Side-chain replacements in a nanobody directed at a gp18 domain protein

The starting design was a 122-residue nanobody (VHH) for which no position on the target could be modelled with confidence. The target was the cyanophage baseplate Pam3 plug gp18 domain-containing protein of Thorsellia anophelis DSM 18579, possibly represented here by a single domain.

Target sequence: MLKIPLDRDAYFQQSFELSPDYRIQITFRFNSIATDWMIDVFDYHLQRYVAQGVALVVGVPLLWRHPIDYFFLLNDLSGLDIDPFSVNDLANRFEFYVLMKNELKA

Starting nanobody: QVQLQESGGGLVQAGGSLRLSCAASGTISFIYSMGWYRQAPGKERELVASINMVGTTNYADSVKGRFTISRDNAKNTVYLQMNSLKPEDTAVYYCAVGLSFTSLRGGSADYWGQGTQVTVSS

Co-folded model of the target and the binder:
Amino acid sequence: MLKIPLDRDAYFQQSFELSPDYRIQITFRFNSIATDWMIDVFDYHLQRYVAQGVALVVGVPLLWRHPIDYFFLLNDLSGLDIDPFSVNDLANRFEFYVLMKNELKA
Amino acid sequence: QVQLQESGGGLVQAGGSLRLSCAASGTISFIYSMGWYRQAPGKERELVASINMVGTTNYADSVKGRFTISRDNAKNTVYLQMNSLKPEDTAVYYCAVGLSFTSLRGGSADYWGQGTQVTVSS
Repeated sequence: MLKIPLDRDAYFQQSFELSPDYRIQITFRFNSIATDWMIDVFDYHLQRYVAQGVALVVGVPLLWRHPIDYFFLLNDLSGLDIDPFSVNDLANRFEFYVLMKNELKA
Repeated sequence: QVQLQESGGGLVQAGGSLRLSCAASGTISFIYSMGWYRQAPGKERELVASINMVGTTNYADSVKGRFTISRDNAKNTVYLQMNSLKPEDTAVYYCAVGLSFTSLRGGSADYWGQGTQVTVSS
């Protein structure tokens, strides 16, 4: 699994390789109306968004049911398991991970 | 459905150690959290320790520094290393599993083990 860096801005992007020649870009954006964080995921290998407007929630394998080989987890370092609800709490309280689905098989 | 198989309980003298194990099996593909509860006679069941998929742990204050929880995601197995045991640690210890939307910190779990007795004599 890879830990994805989180910035302190209300809007930022992270691009990286999951494996050699397999690049994705994640856009993180704060929705001030709903007071939640959202992500959009662009897959350069598939040349499309595999998801847009996905809410960042704790304890859920994000994109698990999508037809892709990876998924995401949001980990609340405080242990309270409260979803991020402000601009300041994402980078201050959370870690964000991408995992390959085959990492869960025995 | 998920089956939980606990092992490692028993009788030990104060200051001793035990290691509990719990293997989860069945038809699920995702286990968010695993952990241990305990219940002593006449007391409410309490969370002892929990660990999530990425290795974040929580401990009851009474066991911090003495107990260590660990997890093998490939085997869906959780362990509890219990050191410096005290008579007040005597209880039935229950393995607990939380799936995608369940947190063990809230006193609930999706699946429970049958329990294993830990007895610490003075």

All structures, and all judgements of whether binding rose, fell or held, came from computation rather than measurement. Each variant was built on and compared with the template, the best design up to that point. Residues are numbered sequentially along each chain, not by an antibody scheme.

Variant 1. For F30Y, predicted binding deteriorated relative to the template. The replacement added a hydroxyl to an aromatic ring in CDR1. Neither form of the nanobody had a reliable placement, so the decline could not be traced to a contact, and Phe30 was kept.

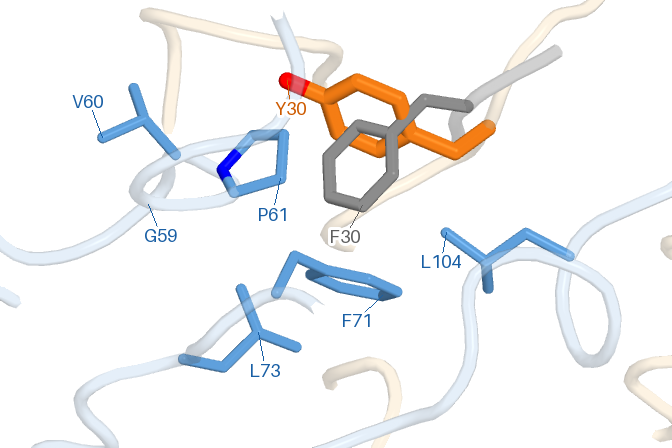
F30Y near target Pro61, Phe71, Leu73 and Leu104, with the old side chain in gray, the new one in orange and target residues in blue. These views use one predicted model apiece and draw its polar contacts as dashes; a bond that most other predictions lack is treated as absent in the text.

Variant 2. Introducing N52S and V54W together gave looser predicted binding. Within CDR2, one polar side chain was shortened and a small hydrophobic one gave way to a bulky indole. The binding mode remained uncertain and neither replacement could be singled out, so both were discarded.

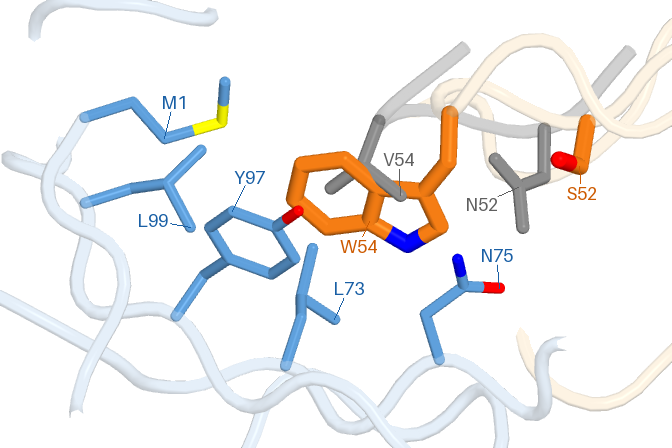
N52S and V54W beside target Met1, Leu73, Asn75, Tyr97 and Leu99.

Variant 3. Against the target, F101V made for a better predicted binder. The nanobody now settled into a defined position, with Val101 of CDR3 resting against target Asp81. The smaller side chain may have allowed an approach that the phenyl ring had hindered, although there was no dependable earlier structure for comparison. This variant became the template.

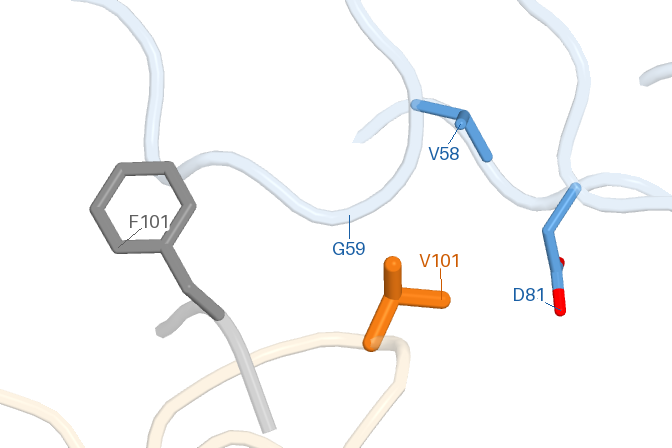
F101V near target Val58, Gly59 and Asp81, with the previous binder superimposed on the new pose.

Variant 4. The model indicated that S29L left binding essentially intact. Ser29 of CDR1 had only grazed target Trp64, and leucine made no lasting contact at all. Serine apparently contributed little, and added hydrophobic bulk found nothing to engage. The template was retained.

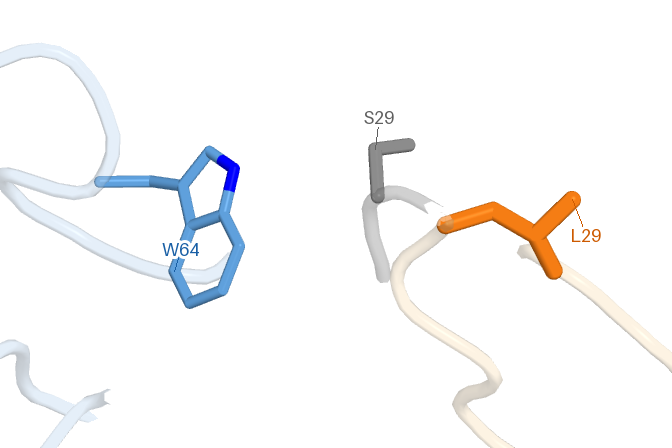
S29L next to target Trp64.

Variant 5. The combination of Y32P and R105K was predicted to perform far worse than the template. Tyr32 of CDR1 had lain against target Gly59 and Leu73, while Arg105 of CDR3 had formed a salt bridge with target Asp81. Afterwards the nanobody could no longer be placed reliably. Lysine preserved the charge, whereas proline removed the ring and constrained the backbone, making Y32P the likelier cause, though the pair was not separated. Neither was kept.

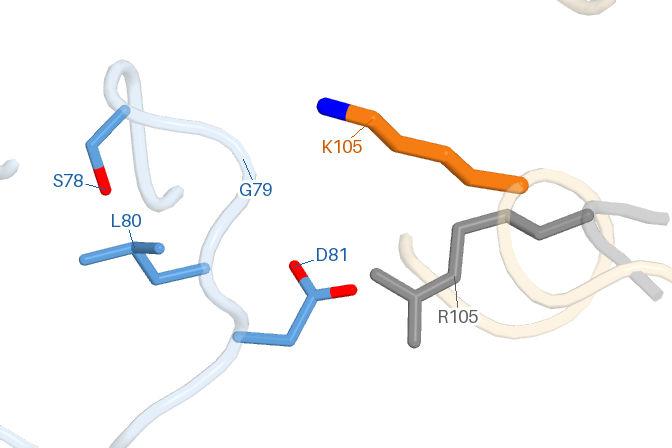
R105K alongside target Ser78, Gly79, Leu80 and Asp81.

Variant 6. The computed effect of S29A with N52Q was a decrease in binding. Ser29 had merely brushed target Trp64, but Asn52 of CDR2 had hydrogen-bonded to target Asn75, and the variant lacked a settled binding mode. Since position 29 had tolerated leucine, the longer glutamine may have been responsible, by carrying its amide out of register. The template stood.

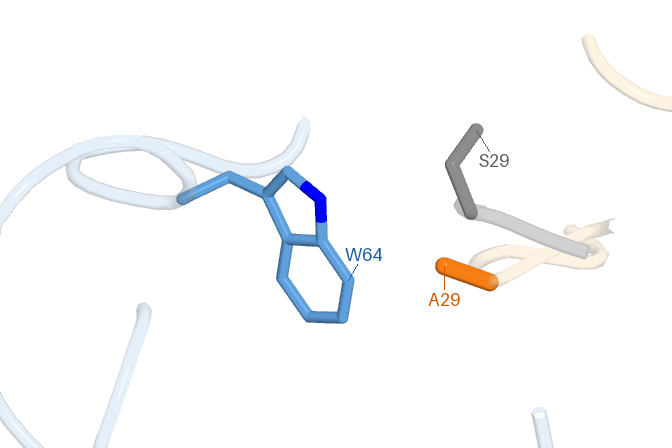
S29A beside target Trp64.

Variant 7. For Y32H with R105D, predicted binding deteriorated sharply. The packing of Tyr32 on target Gly59 and Leu73 and the salt bridge from Arg105 to target Asp81 gave way to an unresolved interface. Histidine offered a smaller, more polar ring, and aspartate put a negative charge where a positive one had faced an acid. Either could have been damaging, and both were rejected.

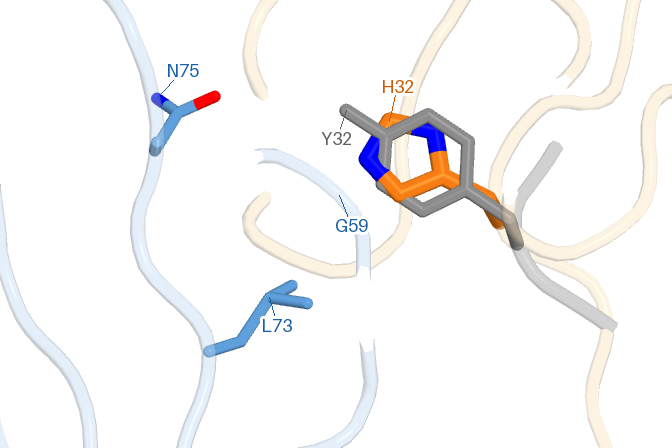
Y32H near target Gly59, Leu73 and Asn75.

Variant 8. Introducing V54F led to much looser predicted binding. Val54 of CDR2 had nestled among target Met1, Asn75 and Tyr97, and with phenylalanine no trustworthy arrangement was found. The site probably lacked room for an aromatic ring, which was also consistent with the earlier variant containing tryptophan. Valine was retained.

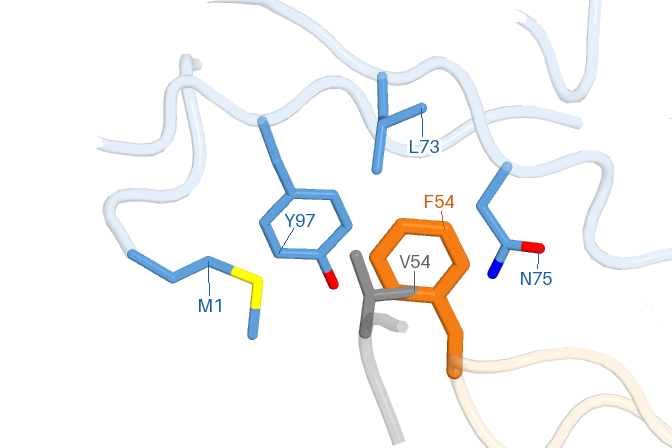
V54F among target Met1, Leu73, Asn75 and Tyr97.

Variant 9. Against the target, Y32S made for a poorer predicted binder. Where tyrosine had covered target Gly59 and Leu73, serine only just reached Gly59, and the nanobody's Val101 also lost its contact with target Asp81. Glycine leaves the backbone exposed for a flat ring to lie on, and serine was presumably too small to take over that role. Tyr32 stayed.

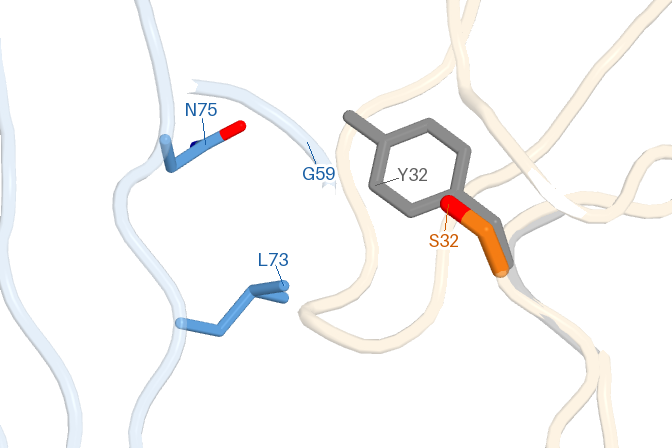
Y32S facing target Gly59, Leu73 and Asn75.

Variant 10. The model indicated that S29D with R105K strengthened the interface. In place of serine's glancing contact, Asp29 formed a hydrogen bond to target Trp64 and a salt bridge with target Arg65. The nanobody's Lys105 kept the salt bridge to target Asp81 that arginine had made, though it packed less against that residue. The new interactions suggested Asp29 as the source of the gain, but this comparison could not apportion credit. Both replacements entered the template.

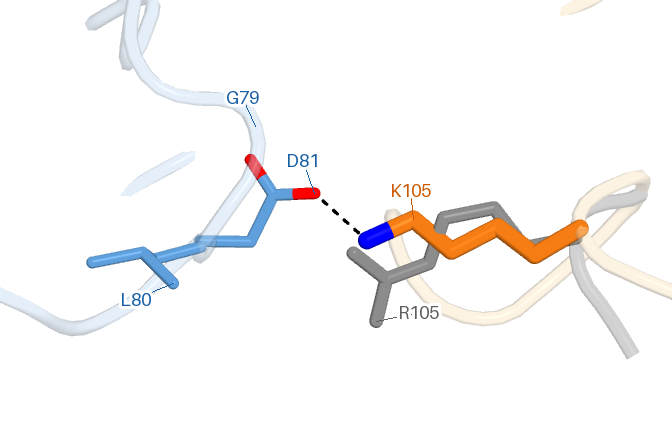
R105K beside target Gly79, Leu80 and Asp81.

Variant 11. D29I was predicted to perform worse than the template. The hydrogen bond to target Trp64 and the salt bridge with target Arg65 both disappeared, and isoleucine, like leucine before it, found no stable partner. This single replacement supported a contribution from the carboxylate, which can accept a hydrogen bond from an indole and pair with an arginine. Asp29 was kept.

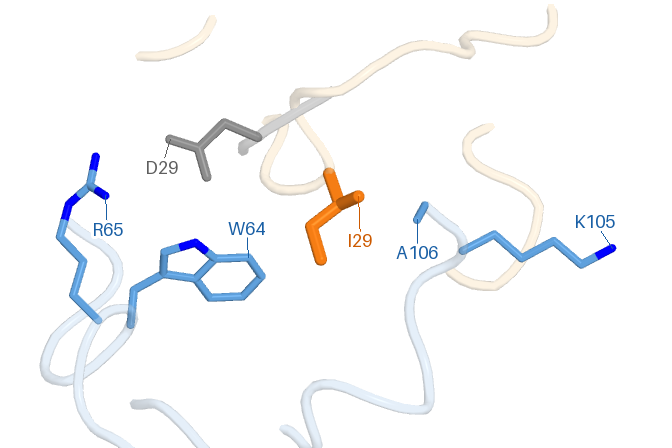
D29I near target Trp64, Arg65, Lys105 and Ala106.

Variant 12. The computed effect of Y32Q with V54F was a large decrease in binding. Tyr32 had rested on target Gly59 and Leu73, and Val54 on target Met1, Asn75 and Tyr97, but the new complex could not be modelled with confidence. V54F alone had been similarly disruptive, so little could be concluded about glutamine. Neither replacement was carried forward.

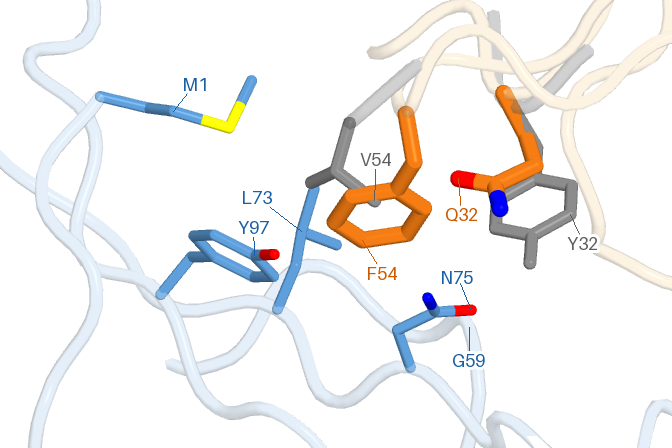
Y32Q and V54F with target Met1, Gly59, Leu73, Asn75 and Tyr97.

Variant 13. For M53V, predicted binding improved greatly. Met53 of CDR2 had contacted target Leu73, Leu99 and Leu104, whereas valine kept Leu73 and Leu104 and gave up Leu99. The nanobody's Tyr32 also left target Leu73. In return, Phe30 gained packing against target Trp64 and Leu104, and framework Asn73 formed a backbone-to-backbone hydrogen bond with target Lys105. The shorter, less flexible side chain plausibly let the nanobody seat more snugly on this leucine patch, so that the benefit arose at other positions. This variant became the template.

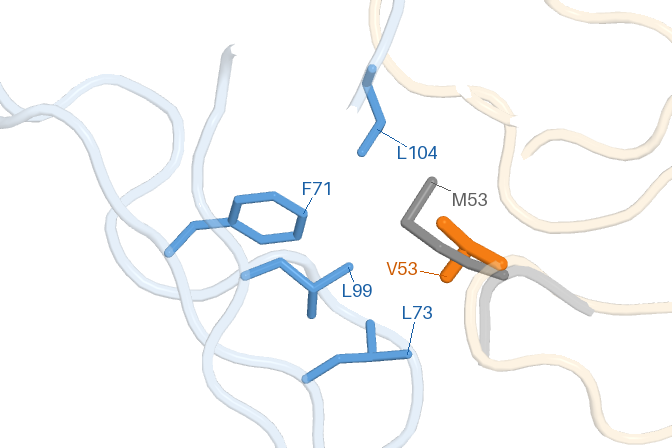
M53V against target Phe71, Leu73, Leu99 and Leu104.

Variant 14. Introducing V54I produced much looser predicted binding. Val54 had by now packed against target Met1, Leu73, Asn75 and Tyr97, and isoleucine kept all but Asn75. The nanobody's Val53 lost target Leu73, and framework Asn73 and Asn76 lost their hydrogen bonds to the backbone of target Lys105, although framework Ala74 gained a backbone bond with target Ala106. One extra carbon in a tight site seemed enough to shift the nanobody, and the template was retained.

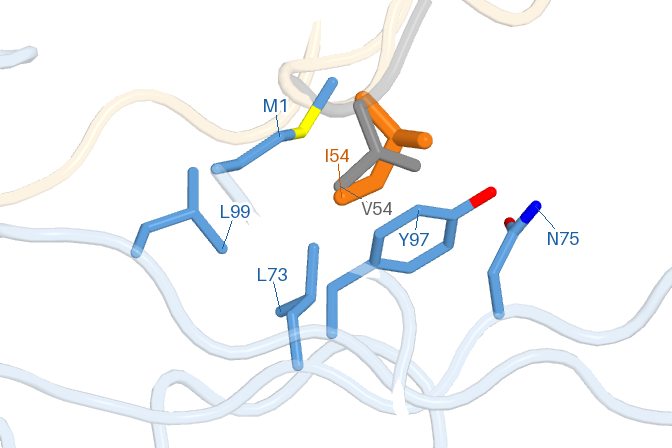
V54I surrounded by target Met1, Leu73, Asn75, Tyr97 and Leu99.

Variant 15. Against the target, V54A made for a weaker predicted binder. Alanine still touched target Asn75 but no longer reached Met1, Leu73 or Tyr97, and the backbone bond between nanobody Asn73 and target Lys105 was lost. Underfilling the site appeared costly, though less so than overfilling it with isoleucine. Val54 remained.

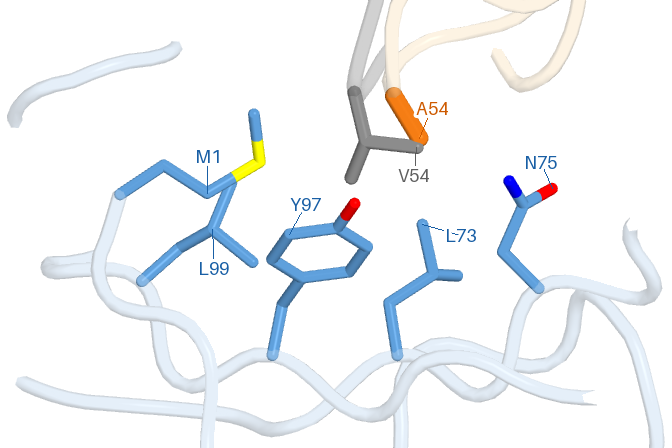
V54A with target Met1, Leu73, Asn75, Tyr97 and Leu99.

Variant 16. The model indicated that T56E severely weakened the interface. Thr56 of CDR2 had hydrogen-bonded to target Asn75, while glutamate made only marginal contact with that residue and with target Asp76. The loss of a short hydroxyl side chain, together with a negative charge brought near an acid, could account for the decline. The replacement was discarded.

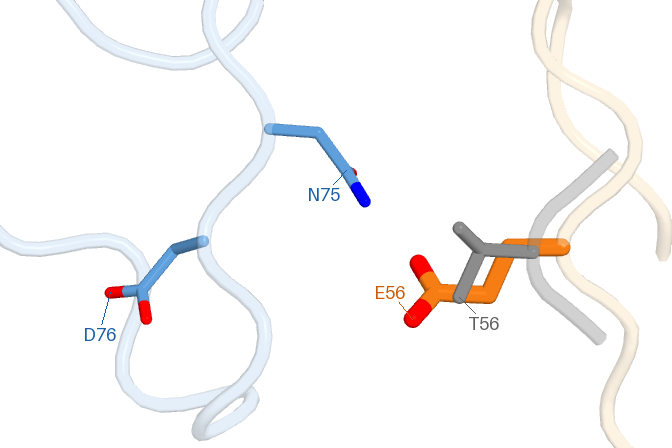
T56E near target Asn75 and Asp76.

Variant 17. T56S was predicted to perform on par with the template. Serine preserved the hydrogen bond to target Asn75, suggesting that the hydroxyl was the useful part of threonine and that its methyl group was dispensable. With no clear gain, Thr56 was kept.

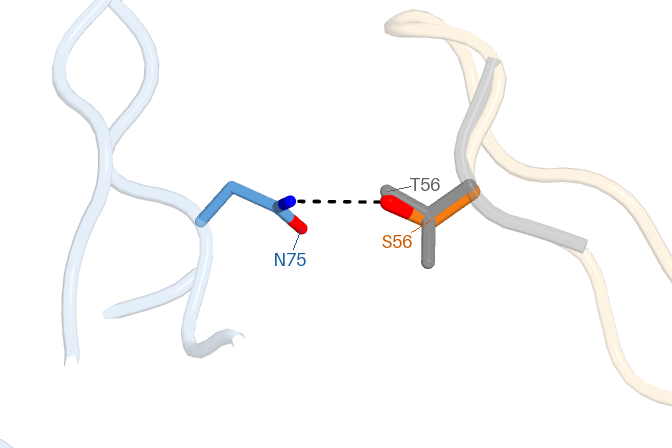
T56S beside target Asn75.

Variant 18. The computed effect of N52Y was a steep decrease in binding. Asn52 had hydrogen-bonded to target Asn75, which tyrosine scarcely contacted. Elsewhere in the nanobody, Phe30 gained packing on target Leu73, but Asn76 lost its bond to the backbone of target Lys105 and Val101 left target Gly59. The large ring probably displaced the nanobody as well as removing a well-placed amide. The template was unchanged.

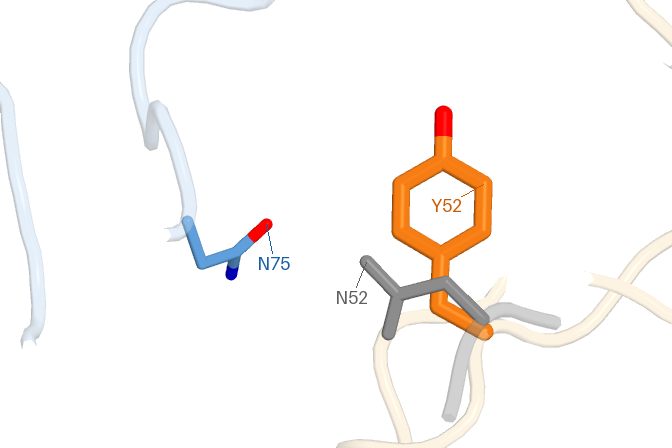
N52Y next to target Asn75.

The best design overall was variant 13, which carried S29D, M53V, F101V and R105K. It was predicted to bind far better than the starting nanobody, and its interface was modelled with confidence.

Final nanobody: QVQLQESGGGLVQAGGSLRLSCAASGTIDFIYSMGWYRQAPGKERELVASINVVGTTNYADSVKGRFTISRDNAKNTVYLQMNSLKPEDTAVYYCAVGLSVTSLKGGSADYWGQGTQVTVSS

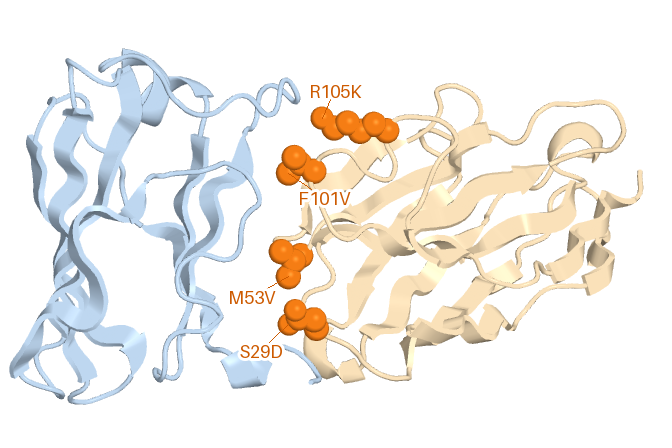
The final complex, with the target in pale blue, the nanobody in pale orange and the side chains that differ from the start as orange spheres.

At the centre of the interface, the predictions favored compact hydrophobic side chains. Val53 lay on target Leu73 and Leu104, and Val54 fitted among target Met1, Leu73, Asn75 and Tyr97, where both larger and smaller residues fared worse. Aromatic rings were favored in CDR1, with Phe30 against target Pro61, Trp64, Phe71 and Leu104, and Tyr32 over target Gly59. In CDR3, valine at position 101 was preferred to phenylalanine and packed on target Gly59 and Asp81.

Around this core, the predictions favored matched polar groups. Target Asn75 was served by the amide of Asn52 and by threonine or serine at position 56. An aspartate at position 29 complemented target Trp64 and Arg65, and a positive residue at position 105, lysine or arginine, paired with target Asp81. The framework also took part, with Asn73 and Asn76 bonding to the backbone of target Lys105, and Ala74 to that of target Glu103.

The replacements to avoid, on these predictions, were added bulk at positions 52 and 54, a long methionine at 53, loss of the ring at 32, a hydrophobic residue in place of Asp29, and an acid at 56. An acid at 105 was also suspect, although it was never tested alone.